User: The target is a 2'-5' RNA ligase family protein from Pseudomonadota: MSGQMSLDGFADAVPTDRLFFAVFPDTEASAAIAYPAEEVGRQHGLRGTPLRRDRPHITLHHLGDYAGLPAAVVEQAQRAATKMMAAPFEVRFDRVKSFGGHAQKKPCVLVGAAGDTPLQRLRRQLGECLIHAGLRQRVTRDFTAHVTLRYERVALPEQAVATIMWTVREFALVHSLLGQTRHERLRTRTLAD

The starting nanobody, numbered sequentially: QVQLVESGGGLVQAGGSLRLSCAASGNIDSLNSMGWYRQTPGSQRELVATILRATGRPAGNTNYVDSVKGRFTISGDNAKNTVYLQMSSLKPEDTAVYYCNLEEYFRDPPGEEEYWGQGTQVTVSS

Structure prediction before any mutation:
Amino acid sequence: MSGQMSLDGFADAVPTDRLFFAVFPDTEASAAIAYPAEEVGRQHGLRGTPLRRDRPHITLHHLGDYAGLPAAVVEQAQRAATKMMAAPFEVRFDRVKSFGGHAQKKPCVLVGAAGDTPLQRLRRQLGECLIHAGLRQRVTRDFTAHVTLRYERVALPEQAVATIMWTVREFALVHSLLGQTRHERLRTRTLAD
Amino acid sequence: QVQLVESGGGLVQAGGSLRLSCAASGNIDSLNSMGWYRQTPGSQRELVATILRATGRPAGNTNYVDSVKGRFTISGDNAKNTVYLQMSSLKPEDTAVYYCNLEEYFRDPPGEEEYWGQGTQVTVSS
């Protein structure tokens, strides 16, 4: 009977590889992001460890966690990236809040204005390209652009912070090696005027 | 939130053995890695050995830096949230501060968070 049957066995293996598309803040914005992460923790009496290693980013699409990096998914994702056509644009982030959900630790995130922003449009175009490349099951509809600052048990109220902004000039397909504390950019696309 | 306490370092002669331990406390996500990095003055921390862990599954992949393969073994006791590094055939070039590391891998939304211990000195005399 097929109740627990694995067609390929990989569905039950511990993941070793994470694949996602992301944008990264520039050097100045990365430094600026560290301040609200620390300040919010202090204002609310949070006793977490210092901010994680320099990994601030905005995830555009999470493509999955795998036991071994799947060559077919990587090829499809790279084809989707080659089809993208977008010019550079500015992003702005000026509030922190907690995301909800069922996790015992809640992300405290930096967010910006809701609505149809250029970042929202980039993300939507990439989703369409991913679907055309055969990755429909990896594309989700909902998207709240954010930078994760820390994880806490207690949800924090939404509050304003000093504006952090930068120009998005590229996006990347990122491979995270779980257990090795390492991210590799498999492909970077420069946005053109 | 998560705290890591290392123990077991010290001075040992070349060819000798040491066992490091790292106990994690706090609420740890079901998918995580624990392990050891080492650092000498003026250098970046280098991965020594890590082990992927998932709730309700046997320990997952281990990773070792090439220079310790066959000499060091990482293992875990999930009931105690503790990992051990058994170090054998120690060489002077293994001298370093050894730091316990834990990295959590969140799925909804995807993300990571990492923690470090305070470090324990291992010194291998010739």

Expert: All structures and outcomes here come from computed predictions, not measurements.

User: The first round is T50K/L52I/Y115L. In CDR2, Thr50 hydrogen-bonds to the backbone of target Gly179, and Leu52 rests against target Thr16, Leu178 and Gly179. CDR3's Tyr115 hydrogen-bonds to target Lys105. What happens?

Expert: The calculation strongly disfavors it, finding no reliable binding mode. Lysine may be too long to replace threonine's short hydrogen bond, though any of the changes could be responsible.

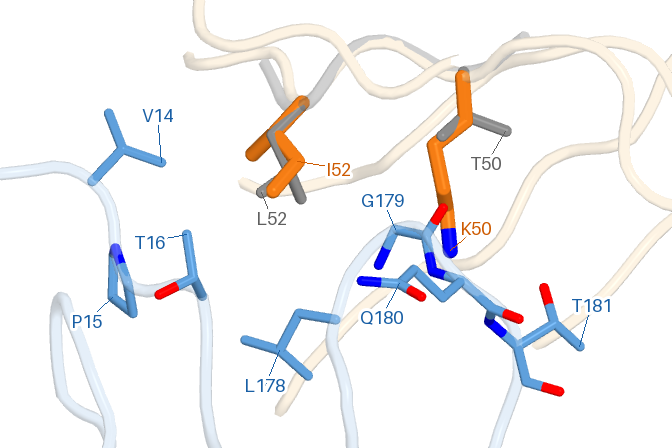
L52I and T50K overlaid on the earlier pose near target Thr16, Leu178 and Gly179, with old side chains gray, new ones orange and target residues blue. Only one of the repeated predictions is pictured each time, with dashes for its possible hydrogen bonds; the text follows the consensus of the predictions, so the two can differ.

User: What about E104D/R107P in CDR3? Glu104 lies against target Lys105, forming a salt bridge, while Arg107 grazes target Arg18 and Asp65.

Expert: This is predicted to diminish binding. Asp104 keeps the bridge but not the packing, and the new proline only brushes target Arg18. Framework contacts with target Gln180 disappear, perhaps because a stiffer loop reseats the nanobody.

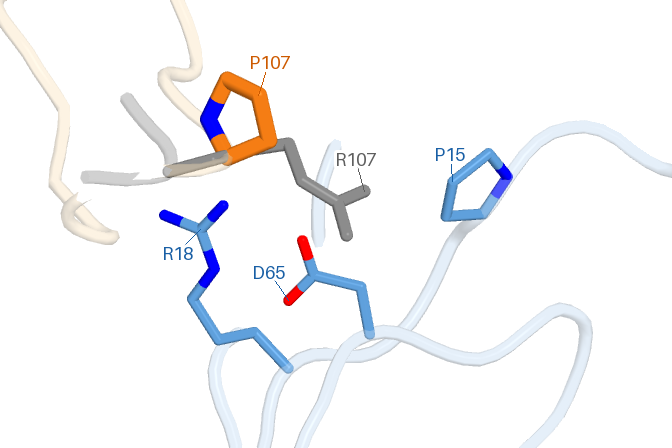
R107P beside target Pro15, Arg18 and Asp65.

User: And L52D/F106L? Leu52 has its packing contacts. CDR3's Phe106 leans on target Lys105 and Tyr151, its backbone bonded to target Arg18.

Expert: The pair is computed to be highly unfavorable, with no dependable pose. Burying a charge beside target Leu178 could be costly.

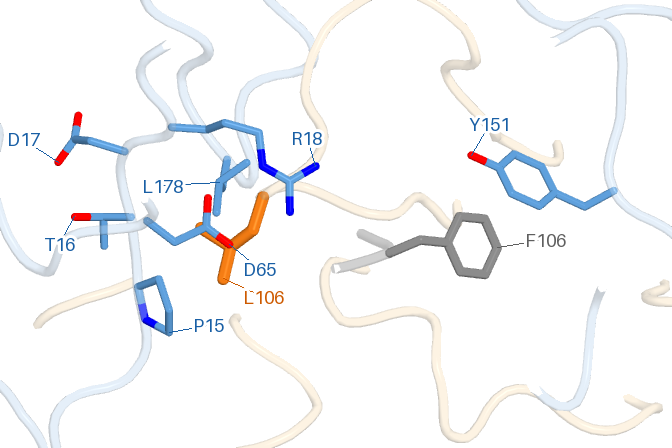
F106L overlaid on the earlier pose near target Arg18 and Tyr151.

User: How does Y105S/Y115R fare? CDR3's Tyr105 covers target Leu178 and bonds to the backbone of target Gly179. Tyr115 bonds to target Lys105.

Expert: Predicted binding diminishes sharply, and the placement is uncertain. Serine probably cannot replace the ring's reach and surface, and arginine may repel the lysine.

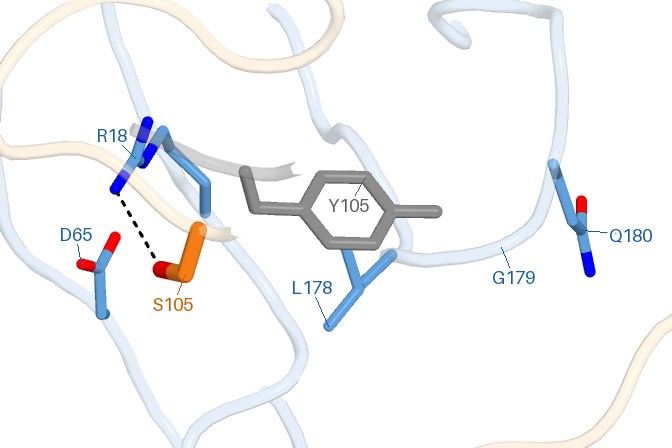
Y105S near target Leu178, Gly179 and Gln180.

User: Next is E103Q/E112V in CDR3. Glu103 pairs with target Arg55 and hydrogen-bonds to target Thr181. Glu112 hydrogen-bonds to target His183.

Expert: The calculation disfavors it. Both replacements make only glancing contacts, and framework Tyr37 loses its bond to target Thr181. This basic patch seems to prefer acidic partners.

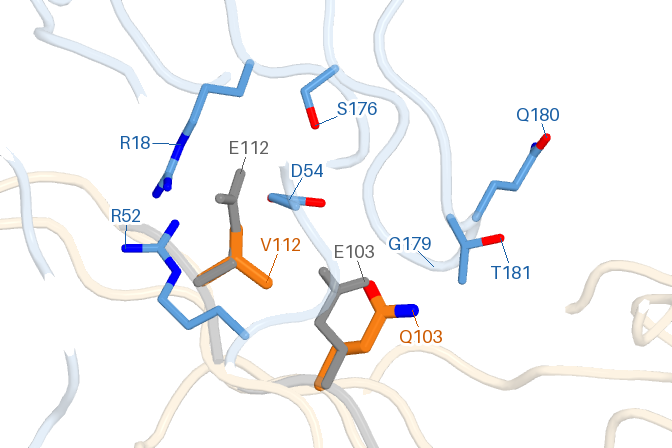
E112V and E103Q near target Arg18, Ser176 and Thr181.

User: What of F106I/R107N? Phe106 contacts target Arg18, Lys105 and Tyr151, and Arg107 is only loosely engaged.

Expert: Predicted binding is essentially unchanged, so the starting design stays. Ile106 keeps the backbone bond and target Tyr151 but loses target Lys105. Asn107 gains a hydrogen bond to target Arg18, possibly compensating.

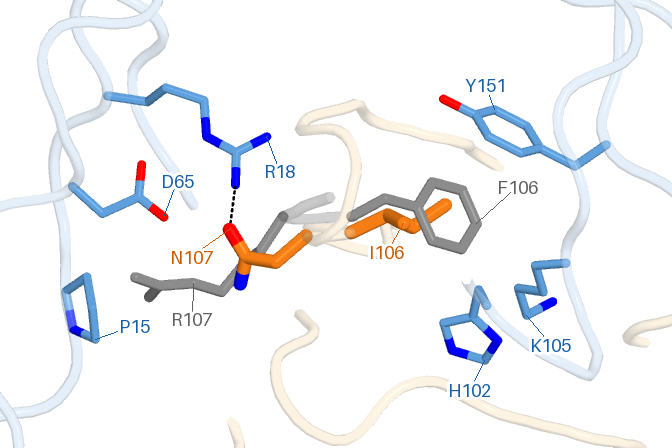
F106I and R107N near target Arg18, Lys105 and Tyr151.

User: And L31M/R107F? CDR1's Leu31 sits against target Pro15, and Arg107 skims target Arg18 and Asp65.

Expert: This is heavily disfavored by the calculation, with no trustworthy pose. Phenylalanine may suit those charged neighbors poorly, but methionine's role cannot be separated.

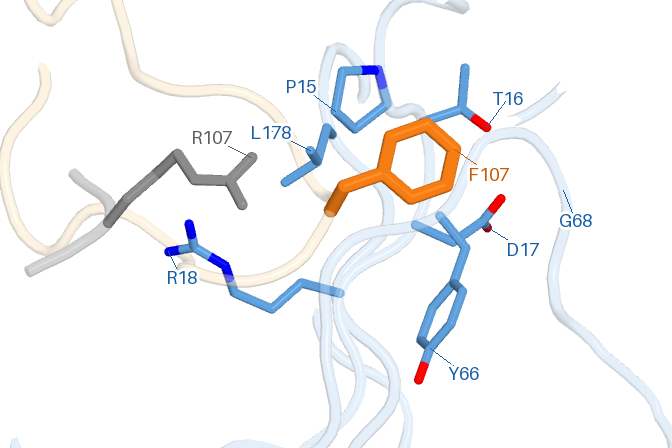
R107F overlaid on the earlier pose near target Pro15 and Arg18.

User: Consider E114I/Y115S in CDR3. Glu114 brushes target Thr49, Arg52 and Thr181, and Tyr115 bonds to target Lys105.

Expert: The pair is predicted to boost binding and becomes the best design so far. Ile114 settles against target Thr181, while Ser115 has no lasting contact. The added packing may outweigh the lost hydrogen bond.

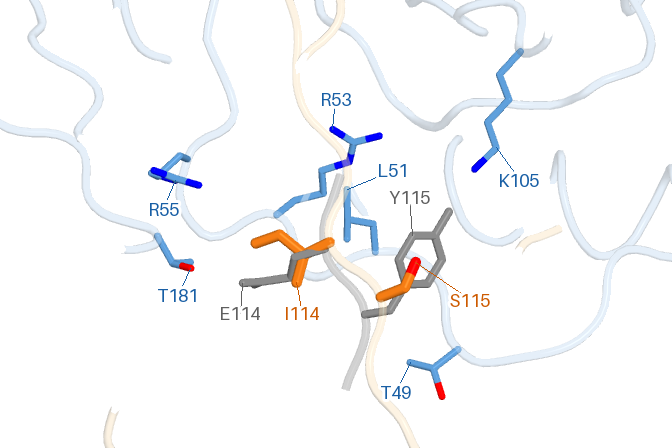
E114I and Y115S with target Leu51, Lys105 and Thr181.

User: On that background, L52F/F106G? Leu52 meets target Thr16, Leu178 and Gly179, and Phe106 meets target Lys105 and Tyr151.

Expert: It is computed to be very unfavorable. Phe52 additionally reaches target Val14, but Gly106 keeps only the backbone bond. The nanobody shifts, losing hydrogen bonds to target Gln104 and Thr181. Extra bulk at one site and a gap at the other could explain this.

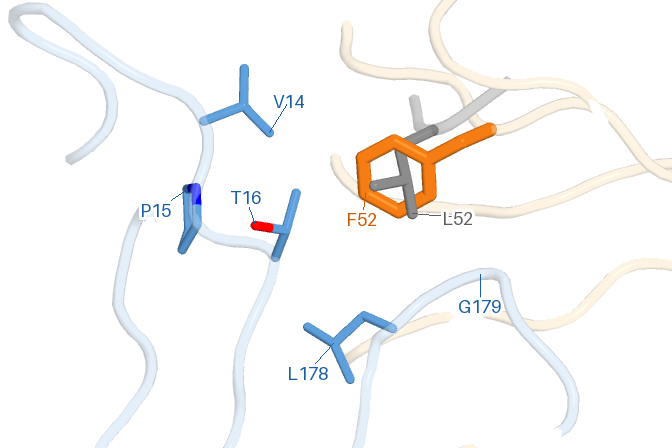
L52F among target Val14, Thr16 and Leu178.

User: What about L31I/R107D/E112V? Leu31 touches target Pro15, Arg107 lies near target Asp65, and Glu112 now engages target Arg55 and His183.

Expert: Binding is predicted to diminish greatly, without a credible pose. Valine cannot form the salt bridge, and Asp107 might repel target Asp65.

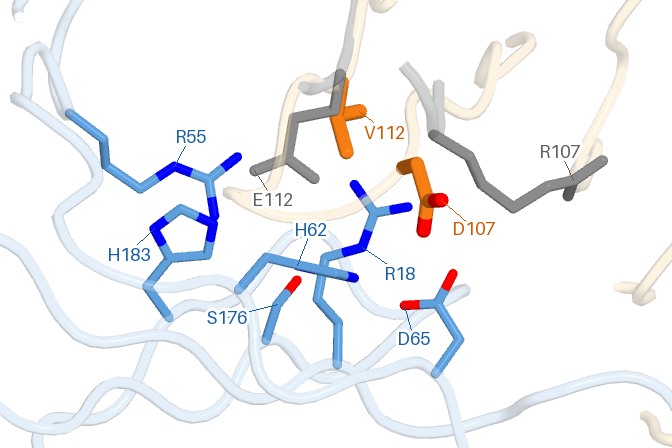
E112V and R107D overlaid on the earlier pose near target Arg55, Asp65 and His183.

User: And N27Y/L52N? CDR1's Asn27 hydrogen-bonds to target Gln104, and Leu52 still lies against target Thr16, Leu178 and Gly179.

Expert: The calculation favors it, making this the best design so far. Tyr27 bonds to target His102 and spreads across it and target Gln104 and Lys105. Asn52 bonds to the backbone of target Pro15 and Leu178. The ring likely adds contact area, while the small neutral amide satisfies backbone groups that leucine only covered.

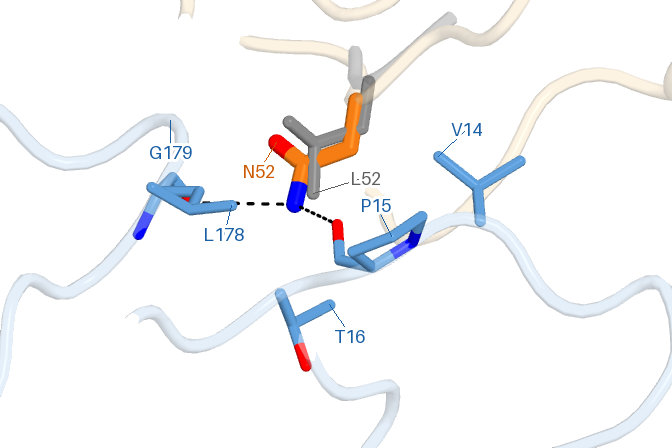
L52N near target Pro15, Leu178 and Gly179.

User: How about Y27N/R53W/E112V? Tyr27 has those new contacts, CDR2's Arg53 grazes target Val14, and Glu112 bonds to target His183.

Expert: The calculation disfavors this by a wide margin. Asn27 retains only target Gln104, Trp53 remains peripheral, and Val112 rests against target Asp54. Losing polar anchors on both target histidines probably matters.

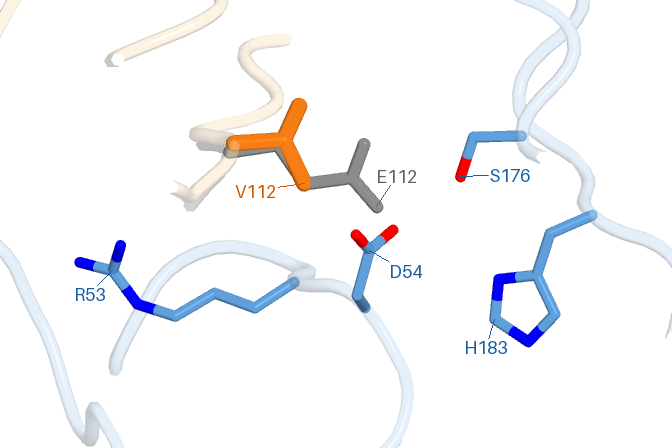
E112V near target Asp54, Ser176 and His183.

User: And N52L/T55I/E112V? Asn52 bonds to the target backbone, CDR2's Thr55 has no stable partner, and Glu112 bonds to target His183.

Expert: This is computed to be unfavorable. Leu52 resumes its old packing, Ile55 finds no partner, and Val112 makes only faint contacts. The lost hydrogen bonds are a plausible cause.

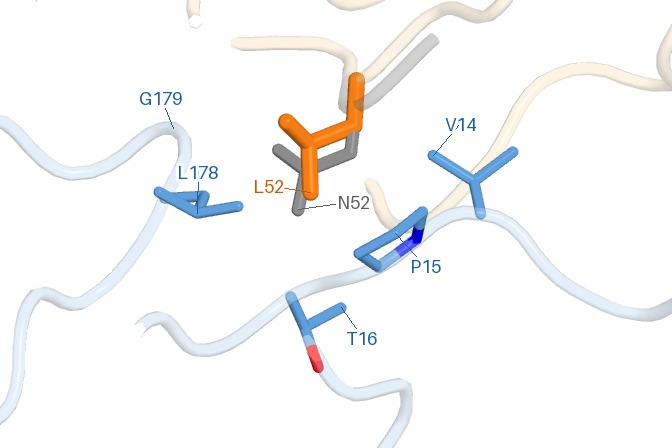
N52L near target Pro15, Thr16 and Leu178.

User: What does R57K/E112K do? CDR2's Arg57 lies along target Met5, Asp12 and Val14 and bonds to the backbone of target Ala13. Glu112 holds target His183.

Expert: It is predicted to diminish binding severely. Both lysines make only fleeting contact, and the pose moves. Lysine lacks arginine's broad bonding group, and at 112 it may be repelled by nearby target arginines.

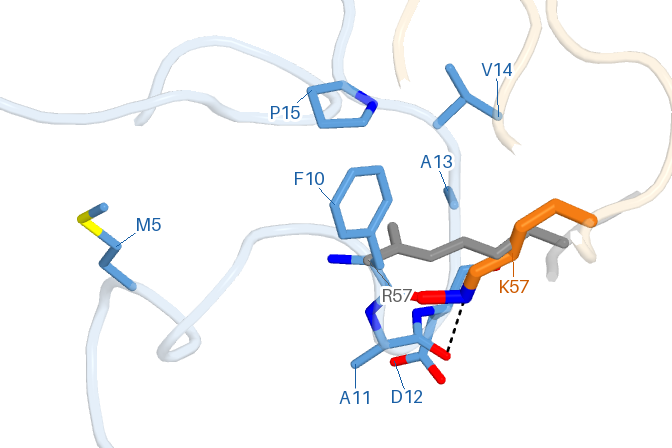
R57K beside target Asp12, Ala13 and Val14.

User: And D29E/E104H/F106Y? CDR1's Asp29 has no steady partner, Glu104 pairs with target Lys105, and Phe106 contacts target Arg18, Lys105 and Tyr151.

Expert: This is computed to be favorable and is carried forward. Glu29 brushes target His102, His104 has no lasting contact, and Tyr106 keeps phenylalanine's contacts. Those do not explain the gain, which may be indirect: Glu103 and Glu112 both gain salt bridges to target Arg55, and Tyr37 bonds to the backbone of target Gln180.

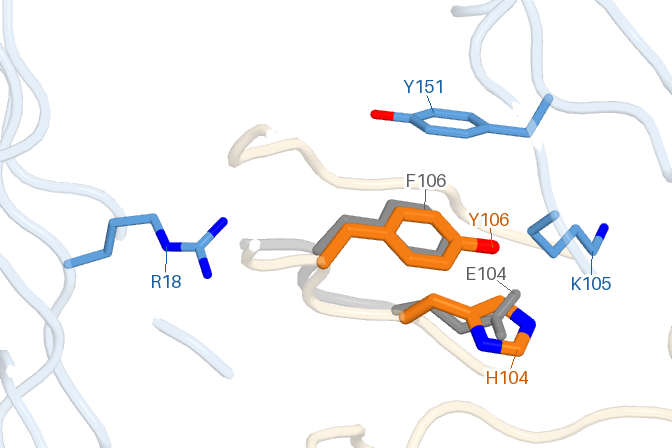
F106Y and E104H near target Arg18, Lys105 and Tyr151.

User: Which design is best overall?

Expert: The one with N27Y/D29E/L52N/E104H/F106Y/E114I/Y115S is strongly favored over the start by the calculation, with a confidently predicted interface: QVQLVESGGGLVQAGGSLRLSCAASGYIESLNSMGWYRQTPGSQRELVATINRATGRPAGNTNYVDSVKGRFTISGDNAKNTVYLQMSSLKPEDTAVYYCNLEHYYRDPPGEEISWGQGTQVTVSS

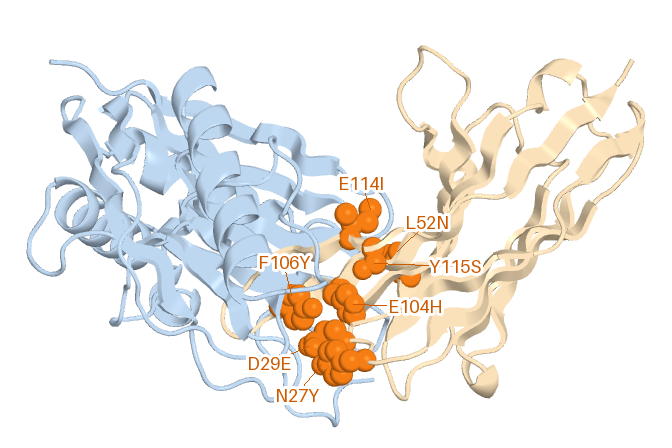
The final complex, target pale blue and binder pale orange, with side chains that differ from the start as orange spheres.

User: What does this target want from a binder?

Expert: Changes always came in groups, so individual preferences are inferences. The predictions favor acidic Glu103 and Glu112 facing target Arg55, Thr181 and His183. They favor aromatic rings in Tyr27 against target His102, Tyr105 over target Leu178, and Tyr106 against target Lys105 and Tyr151, although isoleucine at 106 is tolerated alongside Asn107.

Exposed target backbone is served by the binder's small polar Thr50 and Asn52, and by Arg57 along target residues 11 to 13. Hydrophobic Leu31 and Ile114 cover target Pro15 and Thr181. The original interactions of binder positions 104 and 115 with target Lys105 appear dispensable.

The predictions argue against removing the negative charge at binder 103 or 112, putting a tiny side chain at 105 or 106, charge or bulk at 52, lysine at 50 or 57, and proline, phenylalanine or aspartate at 107, where arginine ends up paired with target Asp65.